Changing a minibinder against cytochrome C

The target is cytochrome C from Gammaproteobacteria.

Target sequence: MPYKSKILWIFCSLHWTAVSGSAENNGEQLFLENCAECHQVDGKGIPNIYPALAGNELVQASGEDVALVLIIGRGEMPSFDGAISSEEMASIINYVRNSFGNKGESITGKSIESLQ

Starting binder sequence: SELERLLKKLKKKVKKSKKIPKKAIKRFKQLEKRLPKLAAKMAAPAPSPHQEKHIRVQERMMKKQMKRLNEKLDRIINQ

Predicted complex (target, then binder):
């Protein structure tokens, strides 16, 4: 074992463990629990029944518009207003908008709360 | 059913306290209006497996909405 110096092993860098900034709400987990039954784990939906989230124009264009769909509902997709928090909605939206090949800027729970 | 029982609990809490915010009363009234429509869908045979899933998701969502409203009312009343 090449210990050049015992002091070199102070590995303070190890204690920075990145997860100290981890969000209280896991967007992937919330998506799996609330959305994947219909939109599928891969976000591809089911043709003519559940729209795909992968490559979806609305999903990629506006986080606020996705939030409005969750708040109001759309067709057979129920409203999630009052069932999940604005922070949980933000986590789901940010996950969906940055998964399945989508790219989108983050939205905050505060922004969603202002729409309610 | 469980949804009807939850709605009755919510109704009692809303009527028993003057501290209930207007927004919470509005959410309760929306649930009260929506429940008979969902119950009618649940009583009828679903035309397809996907329609059955939609109804189950709606039921699960309304149950969560009622449970979270109940928790909010408890915090307000018990302050």
């Amino acid at each position: 074992m090449p210990y050049k110096s015992k002091i070199l092993w102070i590995f303070c860098s190890l204690h920075w463990t990145a997860v100290s900034g981890s969000a209280e709400n896991n967007g992937e987990q919330l998506f799996l629990e609330n959305c994947a039954e219909c939109h599928q784990v891969d976000g591809k939906g089911i043709p003519n029944i559940y729209p795909a989230l992968a490559g979806n124009e609305l999903v990629q264009a506006s986080g606020e518009d996705v939030a409005l769909v969750l708040i109001i509902g759309r067709g057979e997709m129920p409203s999630f207003d009052g069932a999940i928090s604005s922070e949980e909605m933000a986590s789901i939206i940010n996950y969906v908008r940055n998964s399945f090949g989508n790219k989108g800027e983050s939205i905050t729970g505060k922004s969603i709360e202002s729409l309610q | 059913s469980e949804l009807e029982r939850l709605l009755k609990k919510l109704k009692k809490k809303v009527k028993k306290s003057k501290k209930i915010p207007k927004k919470a009363i509005k959410r309760f009234k929306q649930l009260e209006k929506r429940l008979p429509k969902l119950a009618a869908k649940m009583a009828a045979p679903a035309p397809s497996p996907h329609q059955e899933k939609h109804i189950r998701v709606q039921e699960r969502m309304m149950k969560k909405q009622m449970k979270r409203l109940n928790e909010k009312l408890d915090r307000i009343i018990n302050q």

All structures and outcomes described here were predicted computationally, and none has been tested in the laboratory.

The first mutant carried M61I, in the binder's third helix, and its predicted affinity was higher than that of the starting design. Met61 had rested against the target's Pro78, Phe80 and Ala83, while Ile61 kept to Pro78 and Phe80. Isoleucine is shorter and less flexible than methionine, so it may have covered this nonpolar patch with less freedom to lose. Elsewhere, the backbone of binder His50 gained a hydrogen bond to target Tyr50, and binder Lys64 lost one to target Asn34. This mutant became the running best.

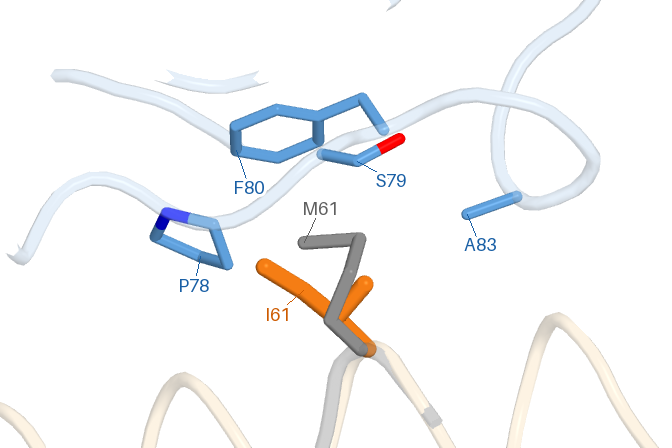
M61I beside target Pro78, Ser79, Phe80 and Ala83, with the old side chain in gray, the new one in orange and the target's residues in blue. Dashes in these pictures mark polar contacts in a single prediction; the description keeps to bonds found in a majority of the models.

Next came K23R, in the second helix, which left predicted affinity about the same. Neither lysine nor arginine made lasting contact with the target here, and both carry a positive charge, so the interface had little reason to respond. The change was not kept.

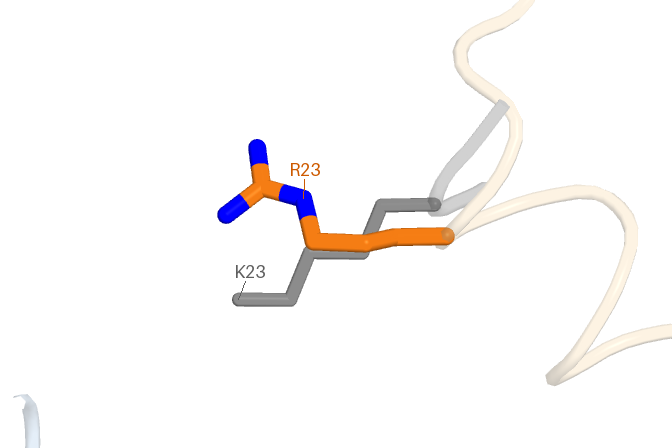
K23R, with no target residue close enough to be drawn.

H50Y, in the third helix, also ranked about level with the running best. Binder His50 had lain against target Ile49, with its backbone hydrogen-bonded to target Tyr50. The new tyrosine leaned on both of those residues but lacked the backbone bond. Added packing and a lost bond may have roughly cancelled, and histidine stayed.

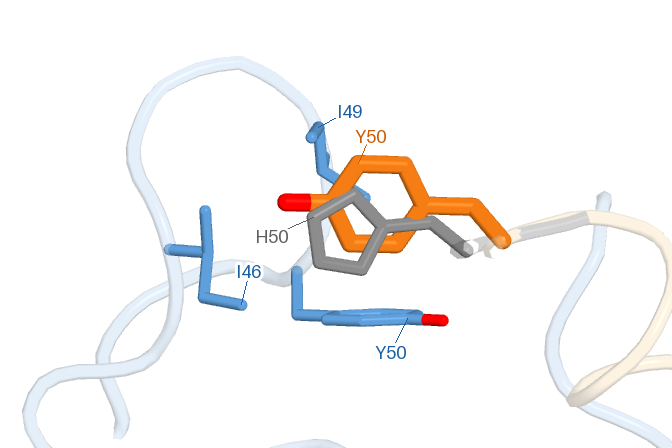
H50Y with target Ile46, Ile49 and Tyr50.

K53R, one turn farther along that helix, brought a predicted gain. Lys53 had lain along target Glu37 and hydrogen-bonded to its backbone. Arg53 gave up that bond but spread across target Glu37, Cys38 and Tyr50, and hydrogen-bonded to the tyrosine. Arginine keeps the positive charge while offering a broad, flat end, which probably suited this mixed acidic and aromatic surface. Binder Lys64 also recovered its bond to target Asn34. K53R joined M61I in the running best.

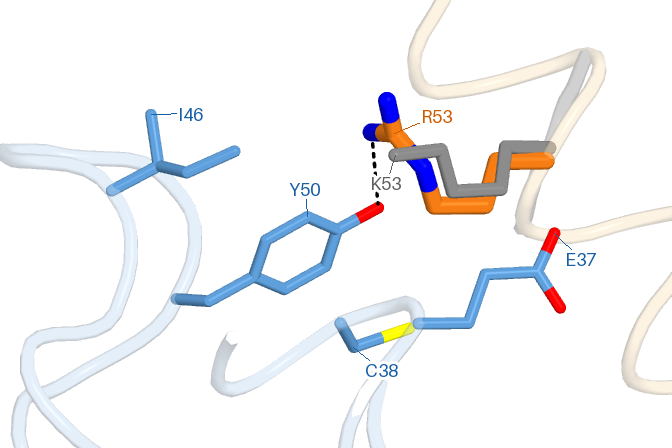
K53R with target Glu37, Cys38, Ile46 and Tyr50.

With K64F, later in the third helix, the binder was predicted to bind far worse. Lys64 had hydrogen-bonded to target Asn34 and rested on Ala83. The mutant could not be placed on the target with confidence, so its contacts cannot be read. A rigid ring that cannot donate a hydrogen bond was plausibly a poor substitute for a flexible, charged chain. Lysine was retained.

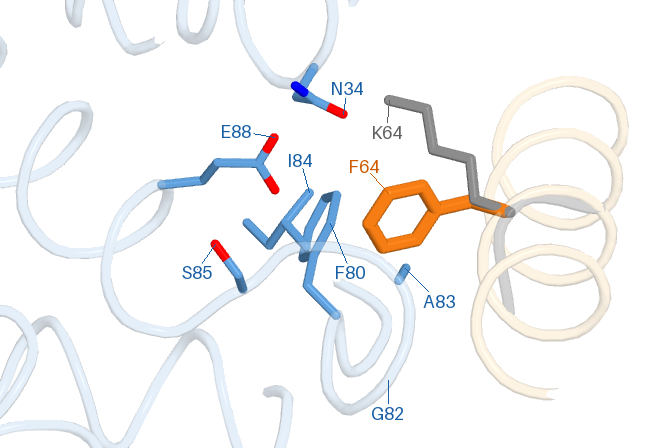
K64F laid onto the earlier design's pose, with target Asn34, Phe80, Gly82, Ala83, Ile84, Ser85 and Glu88.

The next mutant combined V57A and Q65R, both in the third helix, and ranked worse. Val57 had only grazed target Glu37, Cys38 and Pro78, and alanine lost even that. Arg65 kept the glutamine's contacts with target Gly82, Ala83 and the backbone of Asp81, adding a hydrogen bond to the backbone of Ser79. Meanwhile, binder Arg53 lost its hold on target Cys38 and Tyr50. The valine may have supported its neighbor, but the two changes were not tested apart, and both were dropped.

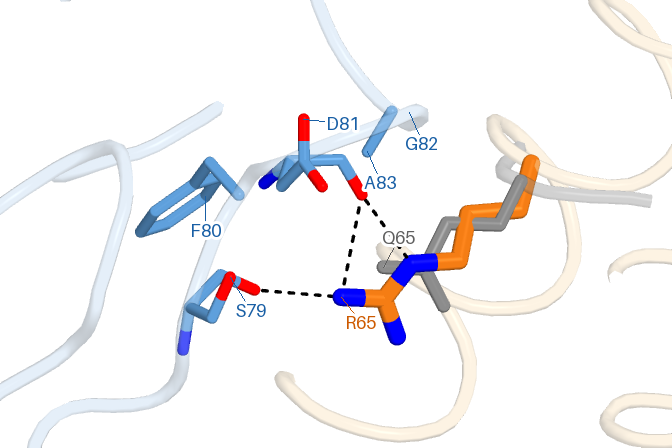
Q65R with target Ser79, Phe80, Asp81, Gly82 and Ala83.

H54N, also in the third helix, produced a large predicted gain. His54 had pressed against target Glu76 and hydrogen-bonded to its backbone. Asn54 instead lay against target Tyr50 and hydrogen-bonded to it. In addition, binder Gln58 came into contact with target Pro78, and binder Gln65 bonded to the backbone of target Ser79. The smaller polar side chain may have let the helix settle more snugly along its length. This mutant became the running best.

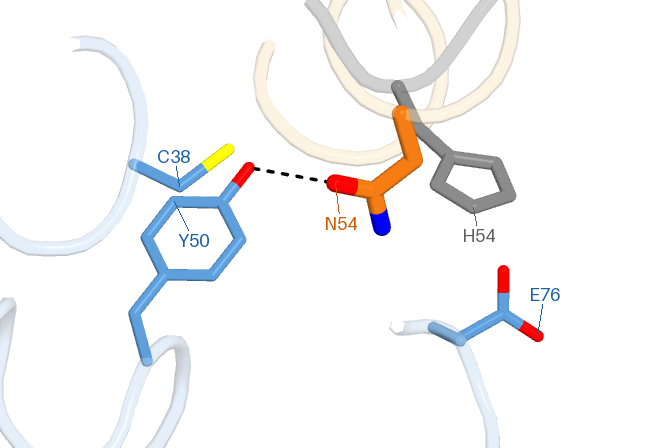
H54N with target Cys38, Tyr50 and Glu76.

Predicted affinity was lower with R60I, in the middle of the same helix. Arg60 had formed a salt bridge with target Glu37, whereas isoleucine, short and uncharged, found no lasting partner. Losing that charge pair was the likely cause, and arginine stayed.

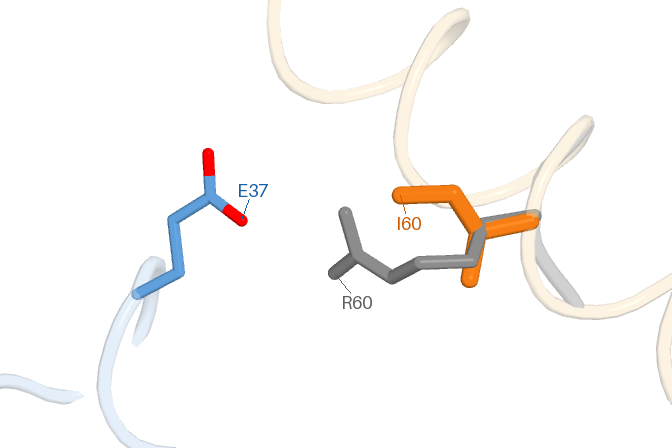
R60I with target Glu37.

H50Y was then tried on the updated running best, and this time it was predicted to bind better. Where histidine had packed only against target Ile49, the binder's tyrosine covered target Ile46, Ile49 and Tyr50, and the backbone hydrogen bond to target Tyr50 survived. Binder Arg53 and Gln58 gained hydrogen bonds to the target's Glu37 backbone and Glu76, respectively, although binder Ile61 slipped off target Pro78. Since the earlier attempt, K53R and H54N had entered nearby and may have positioned the larger ring to use this hydrophobic loop. A change that is neutral in one background can help in another. H50Y was carried forward.

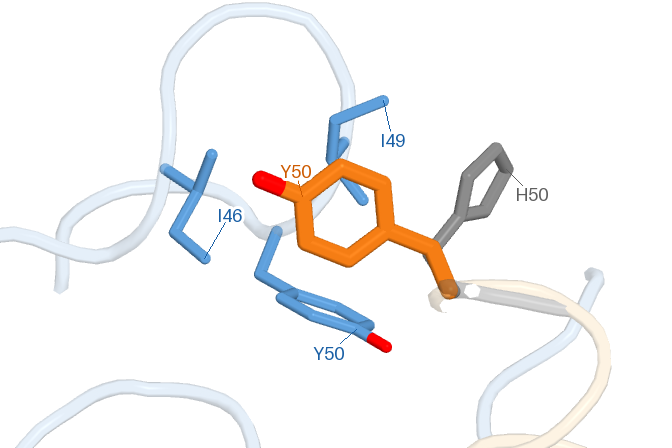
H50Y in the updated binder, with target Ile46, Ile49 and Tyr50.

R53G gave a much poorer predicted binder. Arg53 had spanned target Glu37, Cys38 and Tyr50 and bonded to the Glu37 backbone, but glycine merely brushed Glu37. The neighboring binder Asn54 also left target Tyr50 and bonded to the backbone of Glu76 instead. Removing the side chain probably undid a cluster of contacts, and glycine tends to weaken a helix as well. The change was discarded.

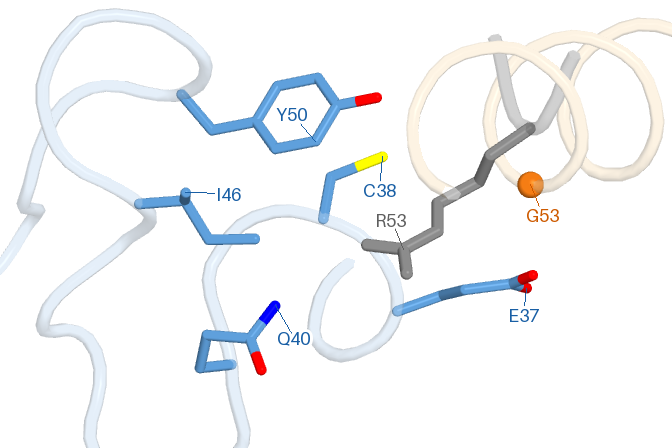
R53G with target Glu37, Cys38, Gln40, Ile46 and Tyr50.

A large predicted loss followed R60E. The salt bridge to target Glu37 disappeared, the binder shifted on the target, and binder Gln58 lost its hydrogen bonds to target Glu76. Isoleucine had only removed the positive charge at this position, while glutamate reversed it, so repulsion from Glu37 may explain the steeper drop. The running best kept Arg60.

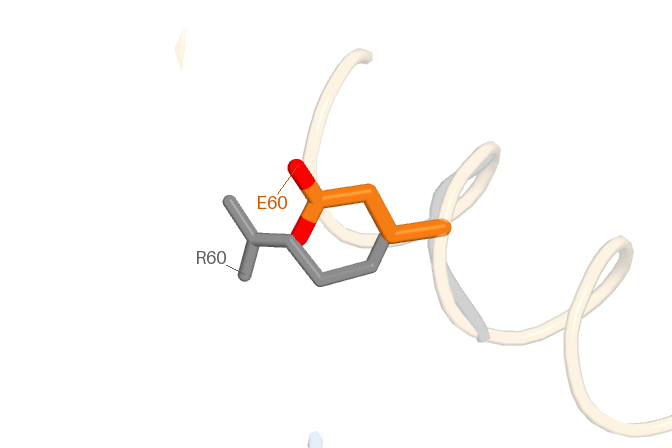
R60E with the old binder laid onto the new pose and no target residue close enough to be drawn.

Y50M and R68Y, toward opposite ends of the third helix, together ranked far worse. Met50 still met target Ile46 and Ile49 but lost both the packing and the backbone bond with target Tyr50. Arg68 had formed a salt bridge with target Glu88 and both rested on Ala83 and bonded to its backbone, whereas Tyr68 reached only Gly82. Both ends of the interface gave up contacts, so the loss cannot be assigned to either change. Neither was kept.

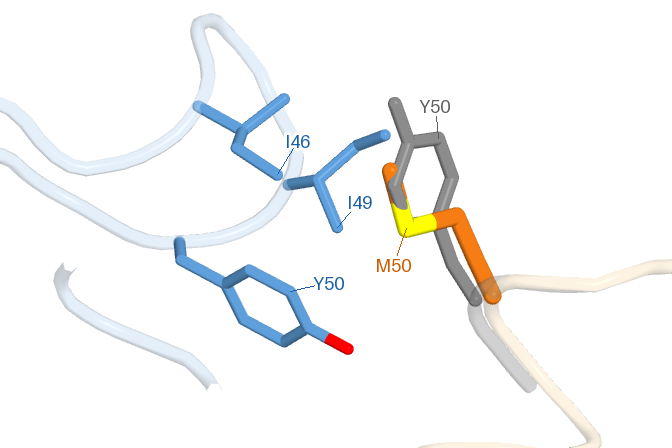
Y50M with target Ile46, Ile49 and Tyr50.

The mutant pairing R27L, in the second helix, with K64R, in the third, was a better predicted binder. Leu27 gave up the arginine's salt bridge with target Asp81 and only skimmed Asp81 and Gly82. Lys64 had by now been resting on target Ala83 alone, and Arg64 kept that contact while restoring the hydrogen bond to Asn34. Binder Ile61 also returned to target Pro78. Arginine's reach and hydrogen-bond donors offer a plausible explanation, but neither change was tested alone. Both entered the running best.

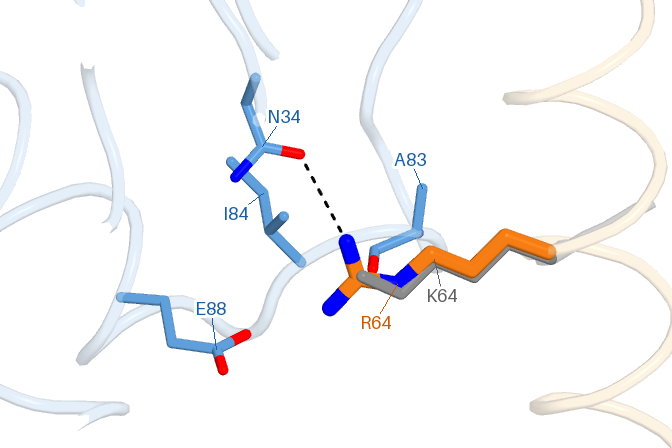
K64R with target Asn34, Ala83, Ile84 and Glu88.

Predicted affinity was far lower when K41L, in the second helix, was combined with R60L. Lys41 had formed a salt bridge with target Glu76, and Arg60 another with Glu37. Leucine can make neither, and no reliable binding arrangement emerged. The result agreed with the earlier losses at position 60, though it left the separate contribution of Lys41 unknown. Both changes were rejected.

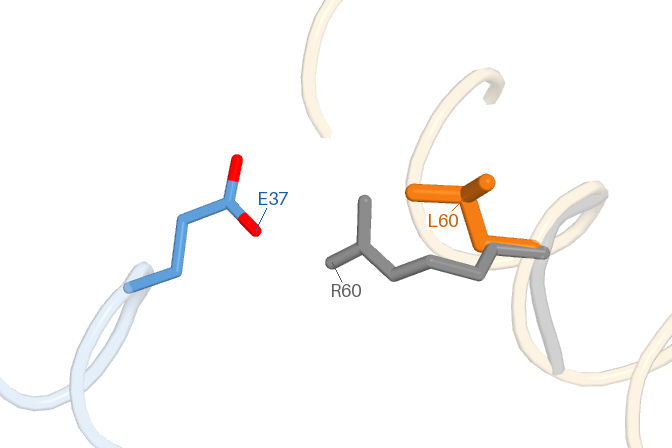
R60L with target Glu37.

Y50K was predicted to bind much worse. The lysine still touched target Ile49 and formed a salt bridge with Glu76, but it lost the tyrosine's contacts with target Ile46 and Tyr50. Binder Lys41 and Gln58 lost their side-chain interactions with Glu76 as well. The new charge pair seems to have displaced existing ones rather than adding to them, while leaving the hydrophobic loop less covered. The binder kept its tyrosine.

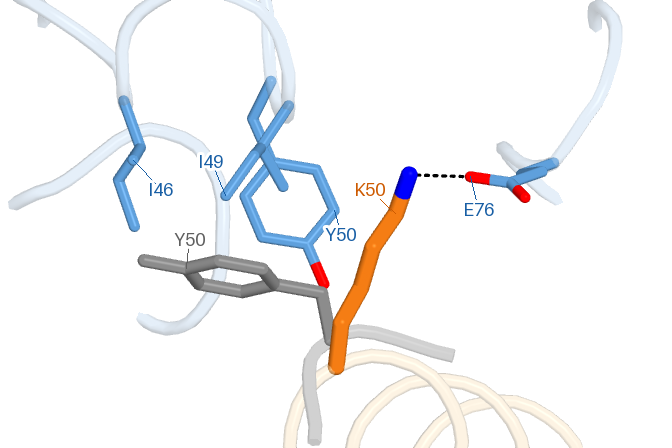
Y50K with target Ile46, Ile49, Tyr50 and Glu76.

L7M, in the first helix, made no appreciable difference to predicted affinity. Neither side chain engaged the target. Binder Lys23 picked up contacts with target Gln116 and the backbone of Glu113, but these brought no evident benefit, and the change was set aside.

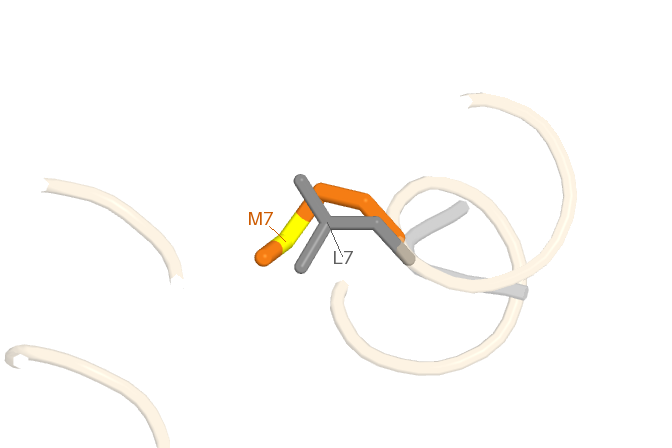
L7M, with no target residue close enough to be drawn.

L27H together with Q51K, early in the third helix, resulted in a predicted loss. His27 hydrogen-bonded to target Asp81, which leucine had only skimmed, and Lys51 replaced the glutamine's hydrogen bond to target Glu76 with a salt bridge. However, binder Lys41 lost its own salt bridge to Glu76, and binder Gln58 lost a hydrogen bond to it. As with Y50K, an extra lysine may have competed for an already occupied glutamate, although the histidine could also have contributed. Neither change was kept.

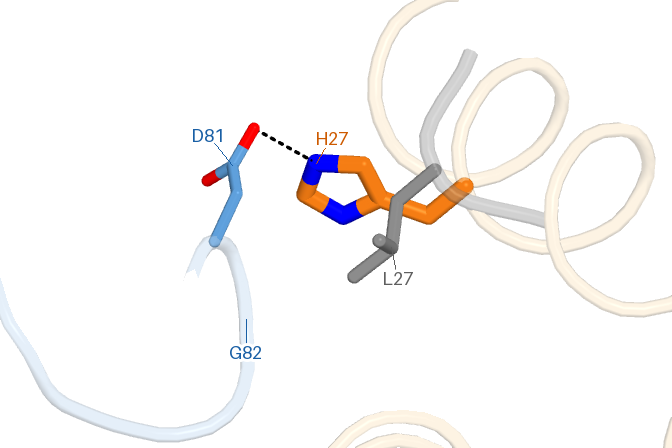
L27H with target Asp81 and Gly82.

The best design overall carried R27L, H50Y, K53R, H54N, M61I and K64R. It was predicted to bind far better than the starting design, and its interface was modelled with confidence.

Final binder sequence: SELERLLKKLKKKVKKSKKIPKKAIKLFKQLEKRLPKLAAKMAAPAPSPYQERNIRVQERIMKRQMKRLNEKLDRIINQ

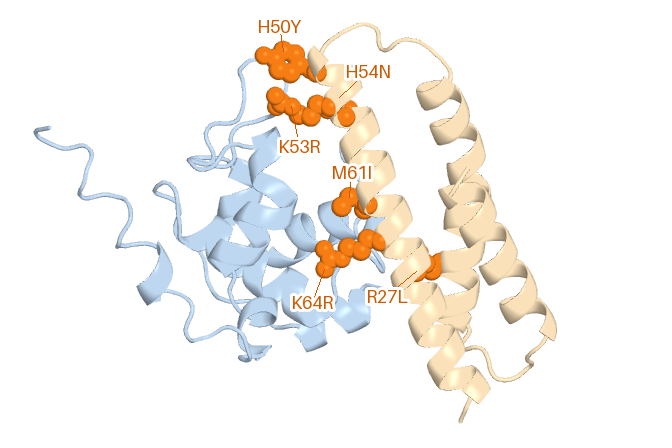
The whole final complex, with the target in pale blue, the binder in pale orange and the side chains that differ from the start as orange spheres.

Against this target, the predictions favored an interface carried mainly by one face of the binder's third helix. At one end, they favored tyrosine at position 50 over the target's Ile46, Ile49 and Tyr50, in company with arginine at 53 and a small polar asparagine at 54. In the middle, they favored a compact hydrophobic isoleucine at 61 against target Pro78 and Phe80, and a positive charge at 60, which joined binder Arg56 in pairing with target Glu37. At the other end, the best design used Arg64 to reach target Asn34, Gln65 to bond to the loop backbone, and Arg68 to meet Ala83 and Glu88, though those choices were not individually established.

The predictions argued against glycine at 53, a hydrophobic or acidic residue at 60, phenylalanine at 64 and lysine at 50. They also suggested caution in adding lysines near target Glu76, which binder Lys41, Gln51 and Gln58 already served. Conservative changes away from the interface made little difference, and a new contact appeared most useful when the surrounding network held together.